A shallow, oily patch is a difficult thing to grip: a binder must cover it closely enough to exclude water while accommodating the charged and polar groups around its rim. Here the patch lies on a bacterial two-component transcriptional regulator of the winged helix family, and the binder is a 92-residue miniprotein.

The target sequence is MKVLIIEDEDALRKPIRLFLENKRFEVDEAEDGKIGLEMARISNYDCIILDLNLPEIDGVEVCKRLRDEKNTTPIIMATARSQIYNKLEGFETGADDYMTKPFNLEELVARIKAVIKRNSLNKSEALIFGQYTIHPESNLVISSNSREIMLSNKEMGILEYLLRNKGRIVSSEELLEHVWSTEVDTFTQTVKTHIKTLRKKVDTQKELILSVKGKGYIIR

The starting binder is MSFLVVELSEEEIEKFKEAFKNKSEEEKEEFIELLLEAVAEAYGEEYAEKLRKEIEKENKDENFIDFFLFLYMFSKAMDGEVLDKVYKEVLN

A model of the two together, with the target as the first chain:
């Protein structure tokens, strides 16, 4: 498994690299957002560890540019807790997980393995959603008439989770737990917002993803 | 069990850096060994040995300071008593 660390401070980057290498990861390093972005474009990484505070191009901008280029590489953002509340609350950043400093190095490895596993499962099979074919590995939805629709990582995460739990009502809290990081102080309104954008793309008549008032969402 | 996180001001960090650099080579080596023993206990002997090799590279004092401060301020995994002891003994 290959990991890219984008972190400008040697004092933080080196201990993390050494620990990941000790856990048998192949590790590349980038000292700023500009170099990190170029490396992520050239090489295929299984996970990117991305510091929020970077010189030149900050971590939010790196994540945004990668996602705009349809790069779906799992991203774990490493940041101070206050920056999560002040900079990231209510925004779709495209990151797959967040870790607050200070953190446990064993916990970091566990989160890396978790995001890689989720991404591998998404890439390993196509799913059926009404008349659509769902390709989680590329965030792609294909209609029966071959029309292509791109979903965000969170939209696809919600859709996939609901499809794997057909016939059961899934609460917003359950979706937060399984699609979002536990490190982000998230609200059920975040789920509602992503459901809204998901429906606009693949369920405009609201016939497939059903809201159960006061309880959650279901795909029958 | 929860681990305590230590927040140090820039002034406290600089004071620690200066205090460590002024220790004898014998004292510095003792502090390095204490840190590495704690790392081996928390993260295993292989990681501790890799960290030892990195500390022994050029700029040994700066390398120790960087790794110690990372573990003291930014890592939750280690027993804070050993790291607190090292911090306080360096400042004495």
């Amino acid at each position: 498994m290959k990991v890219l660390i984008i972190e400008d401070e040697d004092a933080l980057r080196k201990p993390i690299r050494l620990f990941l290498e000790n856990k048998r990861f192949e590790v590349d390093e980038a000292e700023d957002g500009k170099i990190g972005l170029e490396m992520a474009r050239i090489s295929n990484y299984d996970c990117i560890i991305l510091d929020l505070n970077l010189p030149e191009i900050d971590g939010v901008e790196v994540c945004k540019r990668l996602r705009d280029e349809k790069n779906t590489t799992p991203i774990i953002m490493a940041t101070a807790r206050s920056q999560i509340y002040n900079k990231l609350e209510g925004f779709e950043t495209g990151a797959d997980d967040y870790m607050t400093k200070p953190f446990n190095l064993e916990e970091l490895v566990a989160r890396i393995k978790a995001v890689i596993k989720r991404n591998s499962l998404n890439k390993s099979e196509a799913l059926i959603f009404g008349q659509y074919t769902i390709h989680p590995e590329s965030n792609l939805v294909i209609s029966s008439n071959s029309r292509e629709i791109m979903l965000s990582n969170k939209e696809m995460g919600i859709l996939e989770y609901l499809l794997r739990n057909k016939g059961r009502i899934v609460s917003s809290e359950e979706l937060l737990e399984h699609v979002w990081s536990t490190e982000v102080d998230t609200f059920t309104q975040t789920v509602k917002t992503h459901i809204k954008t998901l429906r606009k793309k693949v369920d405009t008549q609201k016939e497939l993803i059903l809201s159960v008032k006061g309880k959650g969402y279901i795909i029958r | 069990m929860s681990f305590l996180v230590v927040e140090l001001s820039e002034e406290e960090i600089e004071k620690f850096k200066e205090a460590f650099k002024n220790k004898s080579e014998e004292e510095k080596e003792e502090f390095i060994e204490l840190l590495l023993e704690a790392v081996a206990e928390a993260y295993g002997e292989e990681y501790a040995e890799k960290l030892r090799k990195e500390i022994e590279k050029e700029n040994k004092d700066e390398n120790f300071i960087d790794f110690f401060l990372f573990l003291y301020m930014f890592s939750k995994a280690m027993d804070g008593e050993v790291l607190d002891k090292v911090y306080k003994e360096v400042l004495n």

All structures and binding outcomes here come from computed models of the complex, and none is measured. Target residues L12, P15, I16, L18, F19 and L105 form the patch, beside a loop running from P102 to N104. The binder covers the patch with Y43 from helix 2, Y47 from helix 3, and F67, F70 and F74 from helix 4. Every edit is made to the current lead, initially the starting binder.

The first candidate combines F74N and K76L. Binder F74 rests on target L12 and shares a backbone hydrogen bond with target F103, while K76 lies against target P102 and F103. Once these edits are made, the binder is predicted to grip about as tightly as the current lead, which stays. The new contacts are uncertain, but neither old side chain seems indispensable.

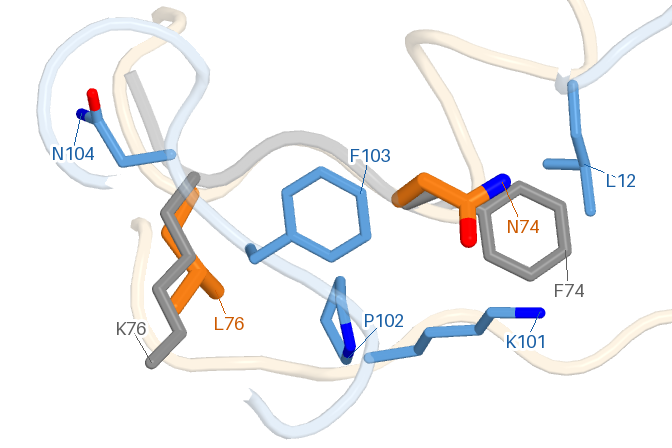
F74N and K76L near target L12, P102 and F103, with old side chains gray, new ones orange and target residues blue. Dashes in these pictures mark polar contacts in a single prediction; some don't hold up in repeat predictions, and the text doesn't count them.

The next candidate pairs E54A with F67L. Binder E54 touches target L18, and F67 covers target K14, P15 and L18. With this pair, the modelled binder holds about as firmly, and the current lead is unchanged. No reliable placement emerges, though leucine may preserve enough of phenylalanine's oily surface.

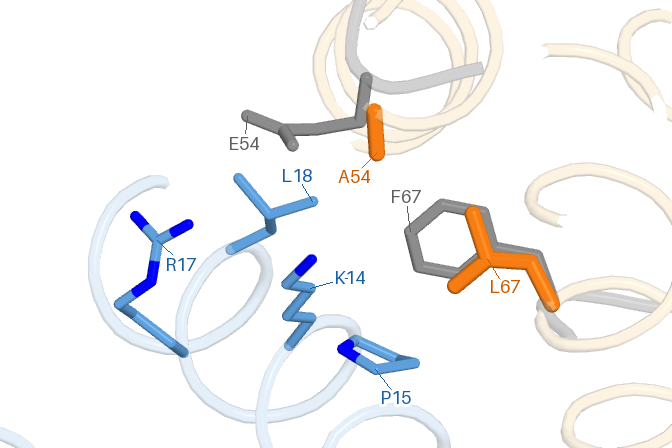
E54A and F67L, laid onto the earlier design's pose, near target K14, P15 and L18.

Y47W and F70W enlarge two rings. Binder Y47 lies on target L18, F19 and N22 and hydrogen-bonds to the P15 backbone; F70 nestles among target L12, P15, I16 and L105. By the model's reckoning, this candidate is a weaker binder than the current lead. Its pose is uncertain, but tryptophan may be too bulky at either position.

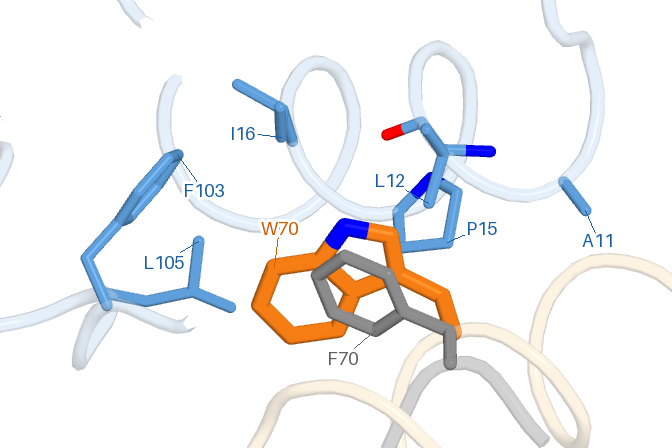
F70W among target L12, P15, I16 and L105.

Y47S, F70W and F74M alter the same two rings, plus the one resting on target L12. Once they are made, the binder is expected to grip more loosely than the current lead. The model cannot place it securely. Serine probably surrenders tyrosine's broad contact, although F70W, shared with the previous candidate, could also be responsible.

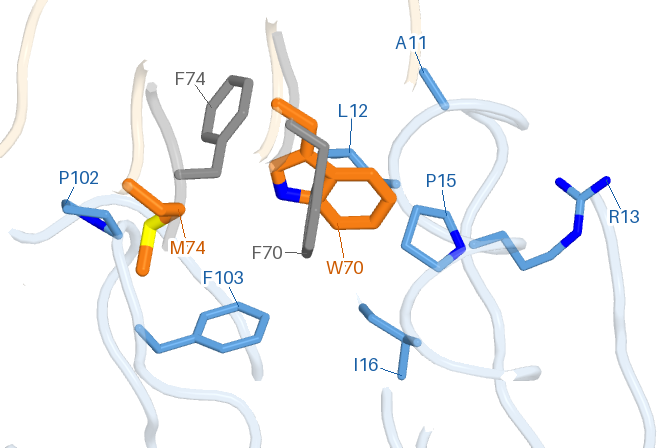
F70W and F74M, laid onto the earlier design's pose, near target L12, P15, I16 and F103.

K50Y and F67M replace a binder lysine touching target N22 and the ring over target K14, P15 and L18. With these edits, the binder is predicted to hold less firmly. Its contacts are unresolved; flexible methionine may fit less snugly than phenylalanine or leucine, or tyrosine may suit the polar rim poorly.

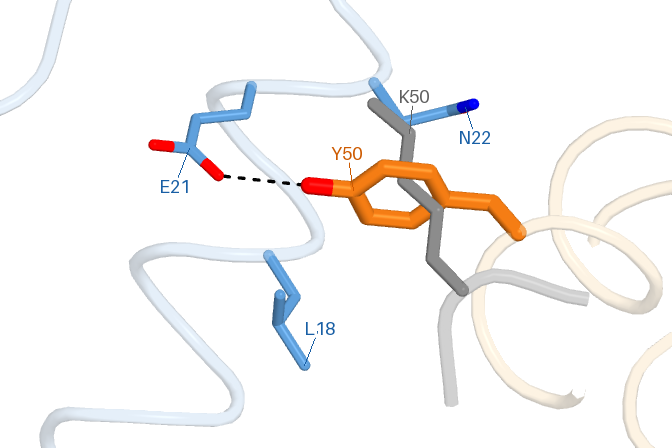
K50Y beside target L18, E21 and N22.

E54K and F67Q revisit two binder residues that both touch target L18. The model rates this candidate a weaker binder than the current lead. It offers no dependable pose, but since alanine and leucine are tolerated here, plausible costs are a polar amide over oily surface and a positive charge near target K14.

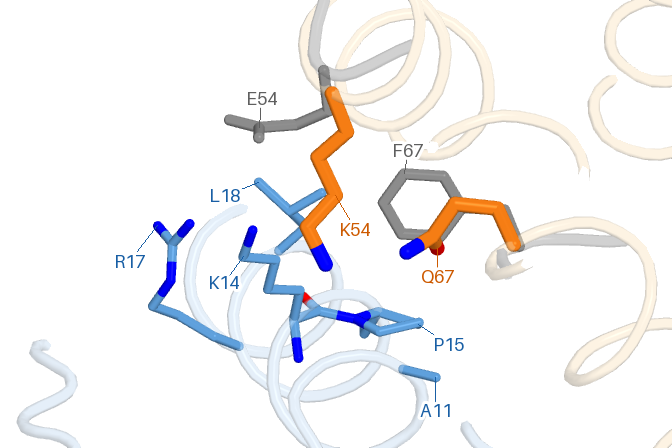
E54K and F67Q, laid onto the earlier design's pose, near target K14, P15, R17 and L18.

L71F, F74L and K76W cluster around the end of helix 4. Binder L71 has no steady target contact, F74 meets target L12 and F103, and K76 lies on target P102 and F103. Once these edits are made, the binder is predicted to grip far more tightly, and this candidate becomes the current lead. F71 only grazes target L105, L74 keeps both the packing and the backbone hydrogen bond, and W76 rests on target P102. These contacts do not explain so large a gain. The edits may steady the helix end, but none can be credited alone.

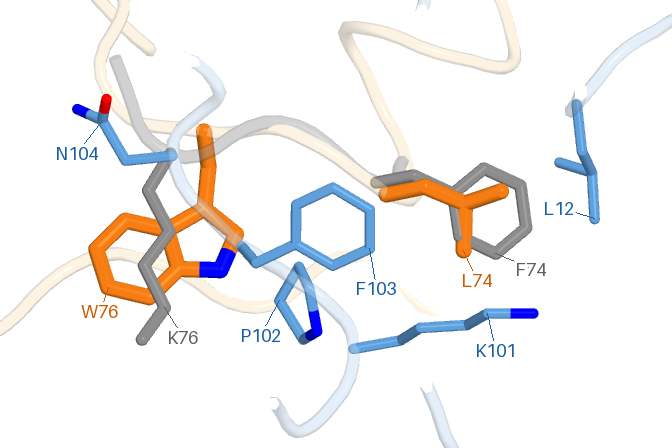
F74L and K76W near target L12, P102 and F103.

On that background come Y47F, F70W and S75I. Binder Y47 now also reaches target L105, F70 still sits in the patch, and S75 brushes target P102, F103 and L105. With these edits, the modelled binder holds far less firmly than the current lead. Its position is unclear. Losing tyrosine's hydroxyl would remove the hydrogen bond to target P15, while either larger side chain might crowd the interface.

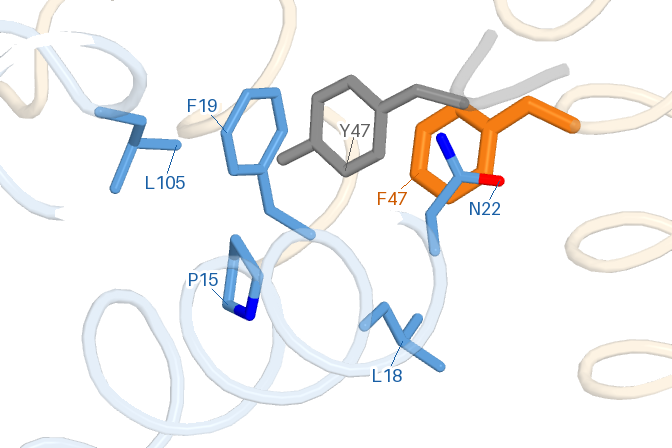
Y47F among target P15, L18, F19, N22 and L105.

F70M and M73F exchange a ring and a flexible chain within helix 4. Binder F70 contacts target L12, P15, I16 and L105, whereas M73 scarcely reaches target P102. By the model's reckoning, this candidate is a far weaker binder than the current lead. No trustworthy geometry results, but a ring at 73 apparently cannot stand in for one at 70.

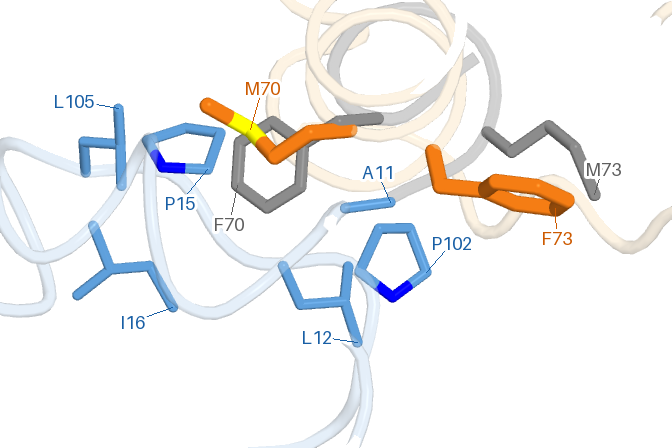
F70M and M73F near target L12, P15, I16, P102 and L105.

Y47R, F70V and L74M change both binder rings spanning target P15 and L105, and the leucine on target L12. Once they are made, the binder is expected to grip far more loosely than the current lead. The contacts remain uncertain; putting a charge over the patch and shrinking the side chain at 70 could both be costly.

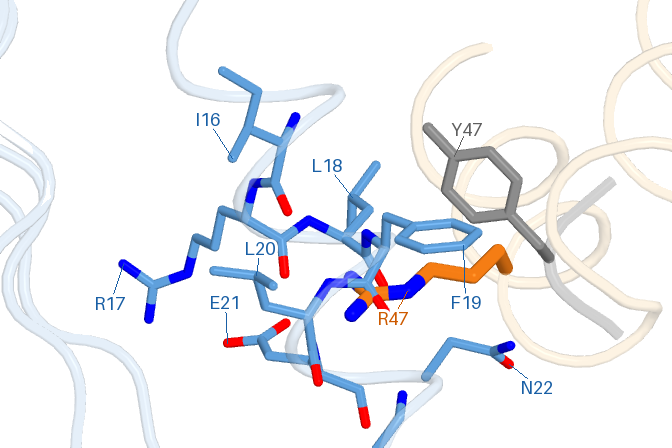
Y47R, laid onto the earlier design's pose, near target L18, F19 and N22.

W76P and A77G fall in the loop after helix 4. Binder W76 rests on target P102, and A77 just brushes target N104. With this pair, the binder is predicted to hold more firmly, making it the current lead. P76 lies along target P102, F103 and N104, with a hydrogen bond from its backbone to N104, which G77 still only grazes. Elsewhere, binder L51 gains contact with target L18, and the Y47 backbone bonds to target N22. Meanwhile, binder Y43 loses a hydrogen bond to the target L105 backbone, and L74 leaves target L12. Rigid proline beside pliable glycine may shape the loop to follow the target, though their contributions cannot be separated.

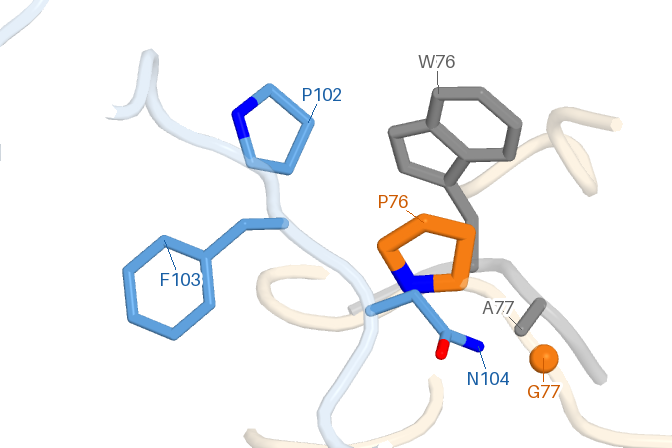
W76P and A77G beside target P102, F103 and N104.

With that loop carried forward, K50S and F70V shorten the binder lysine on target N22 and the ring among target L12, P15, I16 and L105. The model rates this candidate a far weaker binder than the current lead. S50 hydrogen-bonds to target N22, but V70 reaches only target A11 and L12. The recently gained Y47 and L51 contacts vanish, as does a hydrogen bond from binder S75 to the target F103 backbone. Valine probably leaves the patch underfilled, which a new bond at the rim cannot offset.

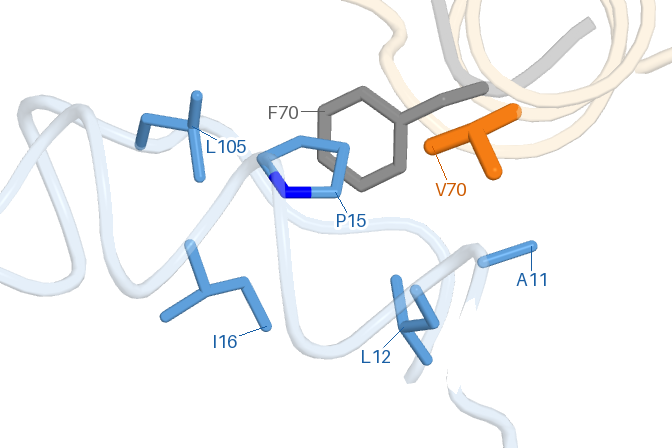
F70V near target A11, L12, P15, I16 and L105.

Y43R, F67Q and M73N come next. Binder Y43 covers target F19, L105 and E106, F67 now meets target K14 and P15, and M73 skims target P102. Once these edits are made, the binder is predicted to grip far more loosely than the current lead. It has no well-defined placement, but these polar replacements would plausibly shield oily surface poorly.

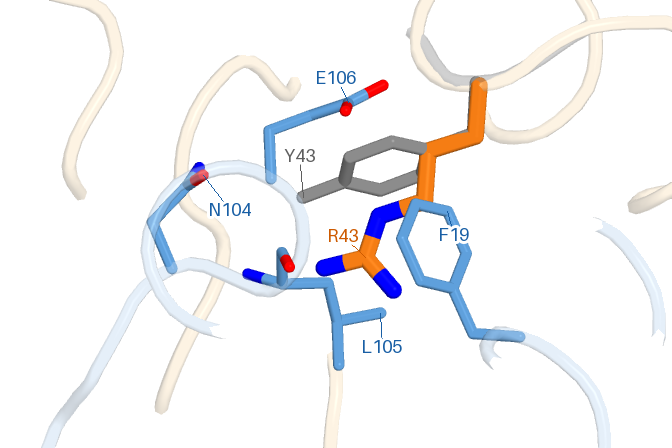
Y43R, laid onto the earlier design's pose, near target F19, L105 and E106.

Another candidate carries E46Q, E54D and F67R. Binder E46 touches target N22 and forms a salt bridge with target R24. E54 touches target L18 and now pairs with target K14, which F67 also contacts. With these edits, the modelled binder holds far less firmly than the current lead. Its pose is unsettled. Neutral glutamine and shorter aspartate could compromise the salt bridges, and arginine may repel target K14.

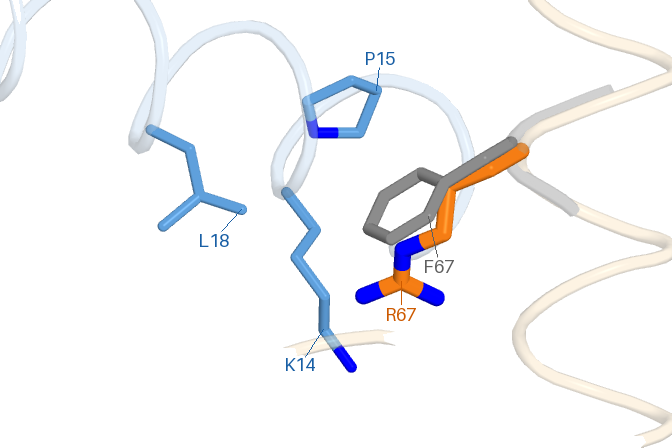
F67R, laid onto the earlier design's pose, near target K14, P15 and L18.

E54Y and F71I replace the binder glutamate paired with target K14 and the ring grazing target L105. By the model's reckoning, this candidate is a far weaker binder than the current lead. Its contacts cannot be assigned. The lost salt bridge may matter, although E54A is tolerated in the starting binder, which lacks that bridge; alternatively, F71 may support the binder's own fold.

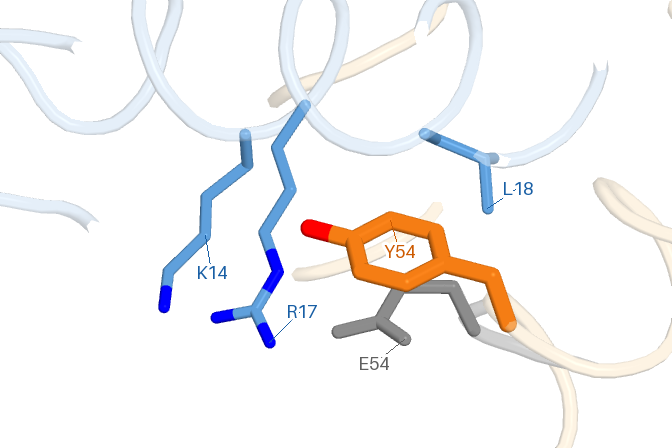
E54Y near target K14, R17 and L18.

The best design overall carries L71F, F74L, K76P and A77G relative to the start. It is predicted to bind far more strongly than the starting binder, with a confidently modelled interface.

Its sequence is MSFLVVELSEEEIEKFKEAFKNKSEEEKEEFIELLLEAVAEAYGEEYAEKLRKEIEKENKDENFIDFFLFFYMLSPGMDGEVLDKVYKEVLN

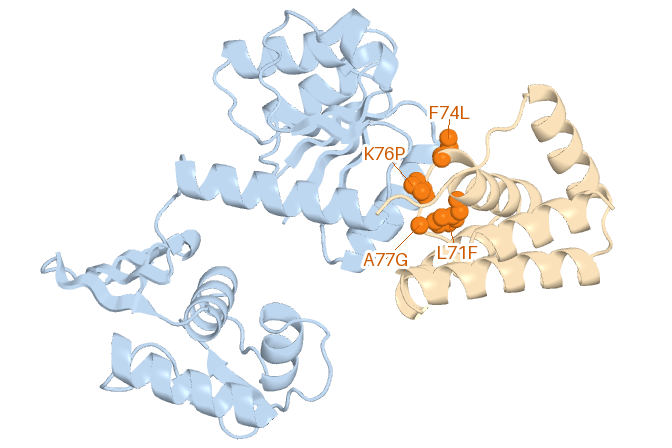
The final complex, with the target pale blue, the binder pale orange and side chains that differ from the start as orange spheres.

For this target, the predictions favor close-fitting aromatic cover over the patch. The best-supported choice is phenylalanine at binder position 70: every candidate replacing it fares worse, though always with other edits alongside. Tyrosines at 43 and 47 cover target F19 and L105, and Y47 adds a hydrogen bond to target P15, but neither is tested alone. Position 67 appears to suit phenylalanine or leucine.

At the rim, the predictions favor binder glutamates at 46 and 54, facing target R24 and K14. They also favor F71 and L74, followed by an S75, P76 and G77 loop that hydrogen-bonds to target F103 and N104. They argue against resizing F70, putting polar or charged side chains over the oily patch, and bringing positive charge near target K14.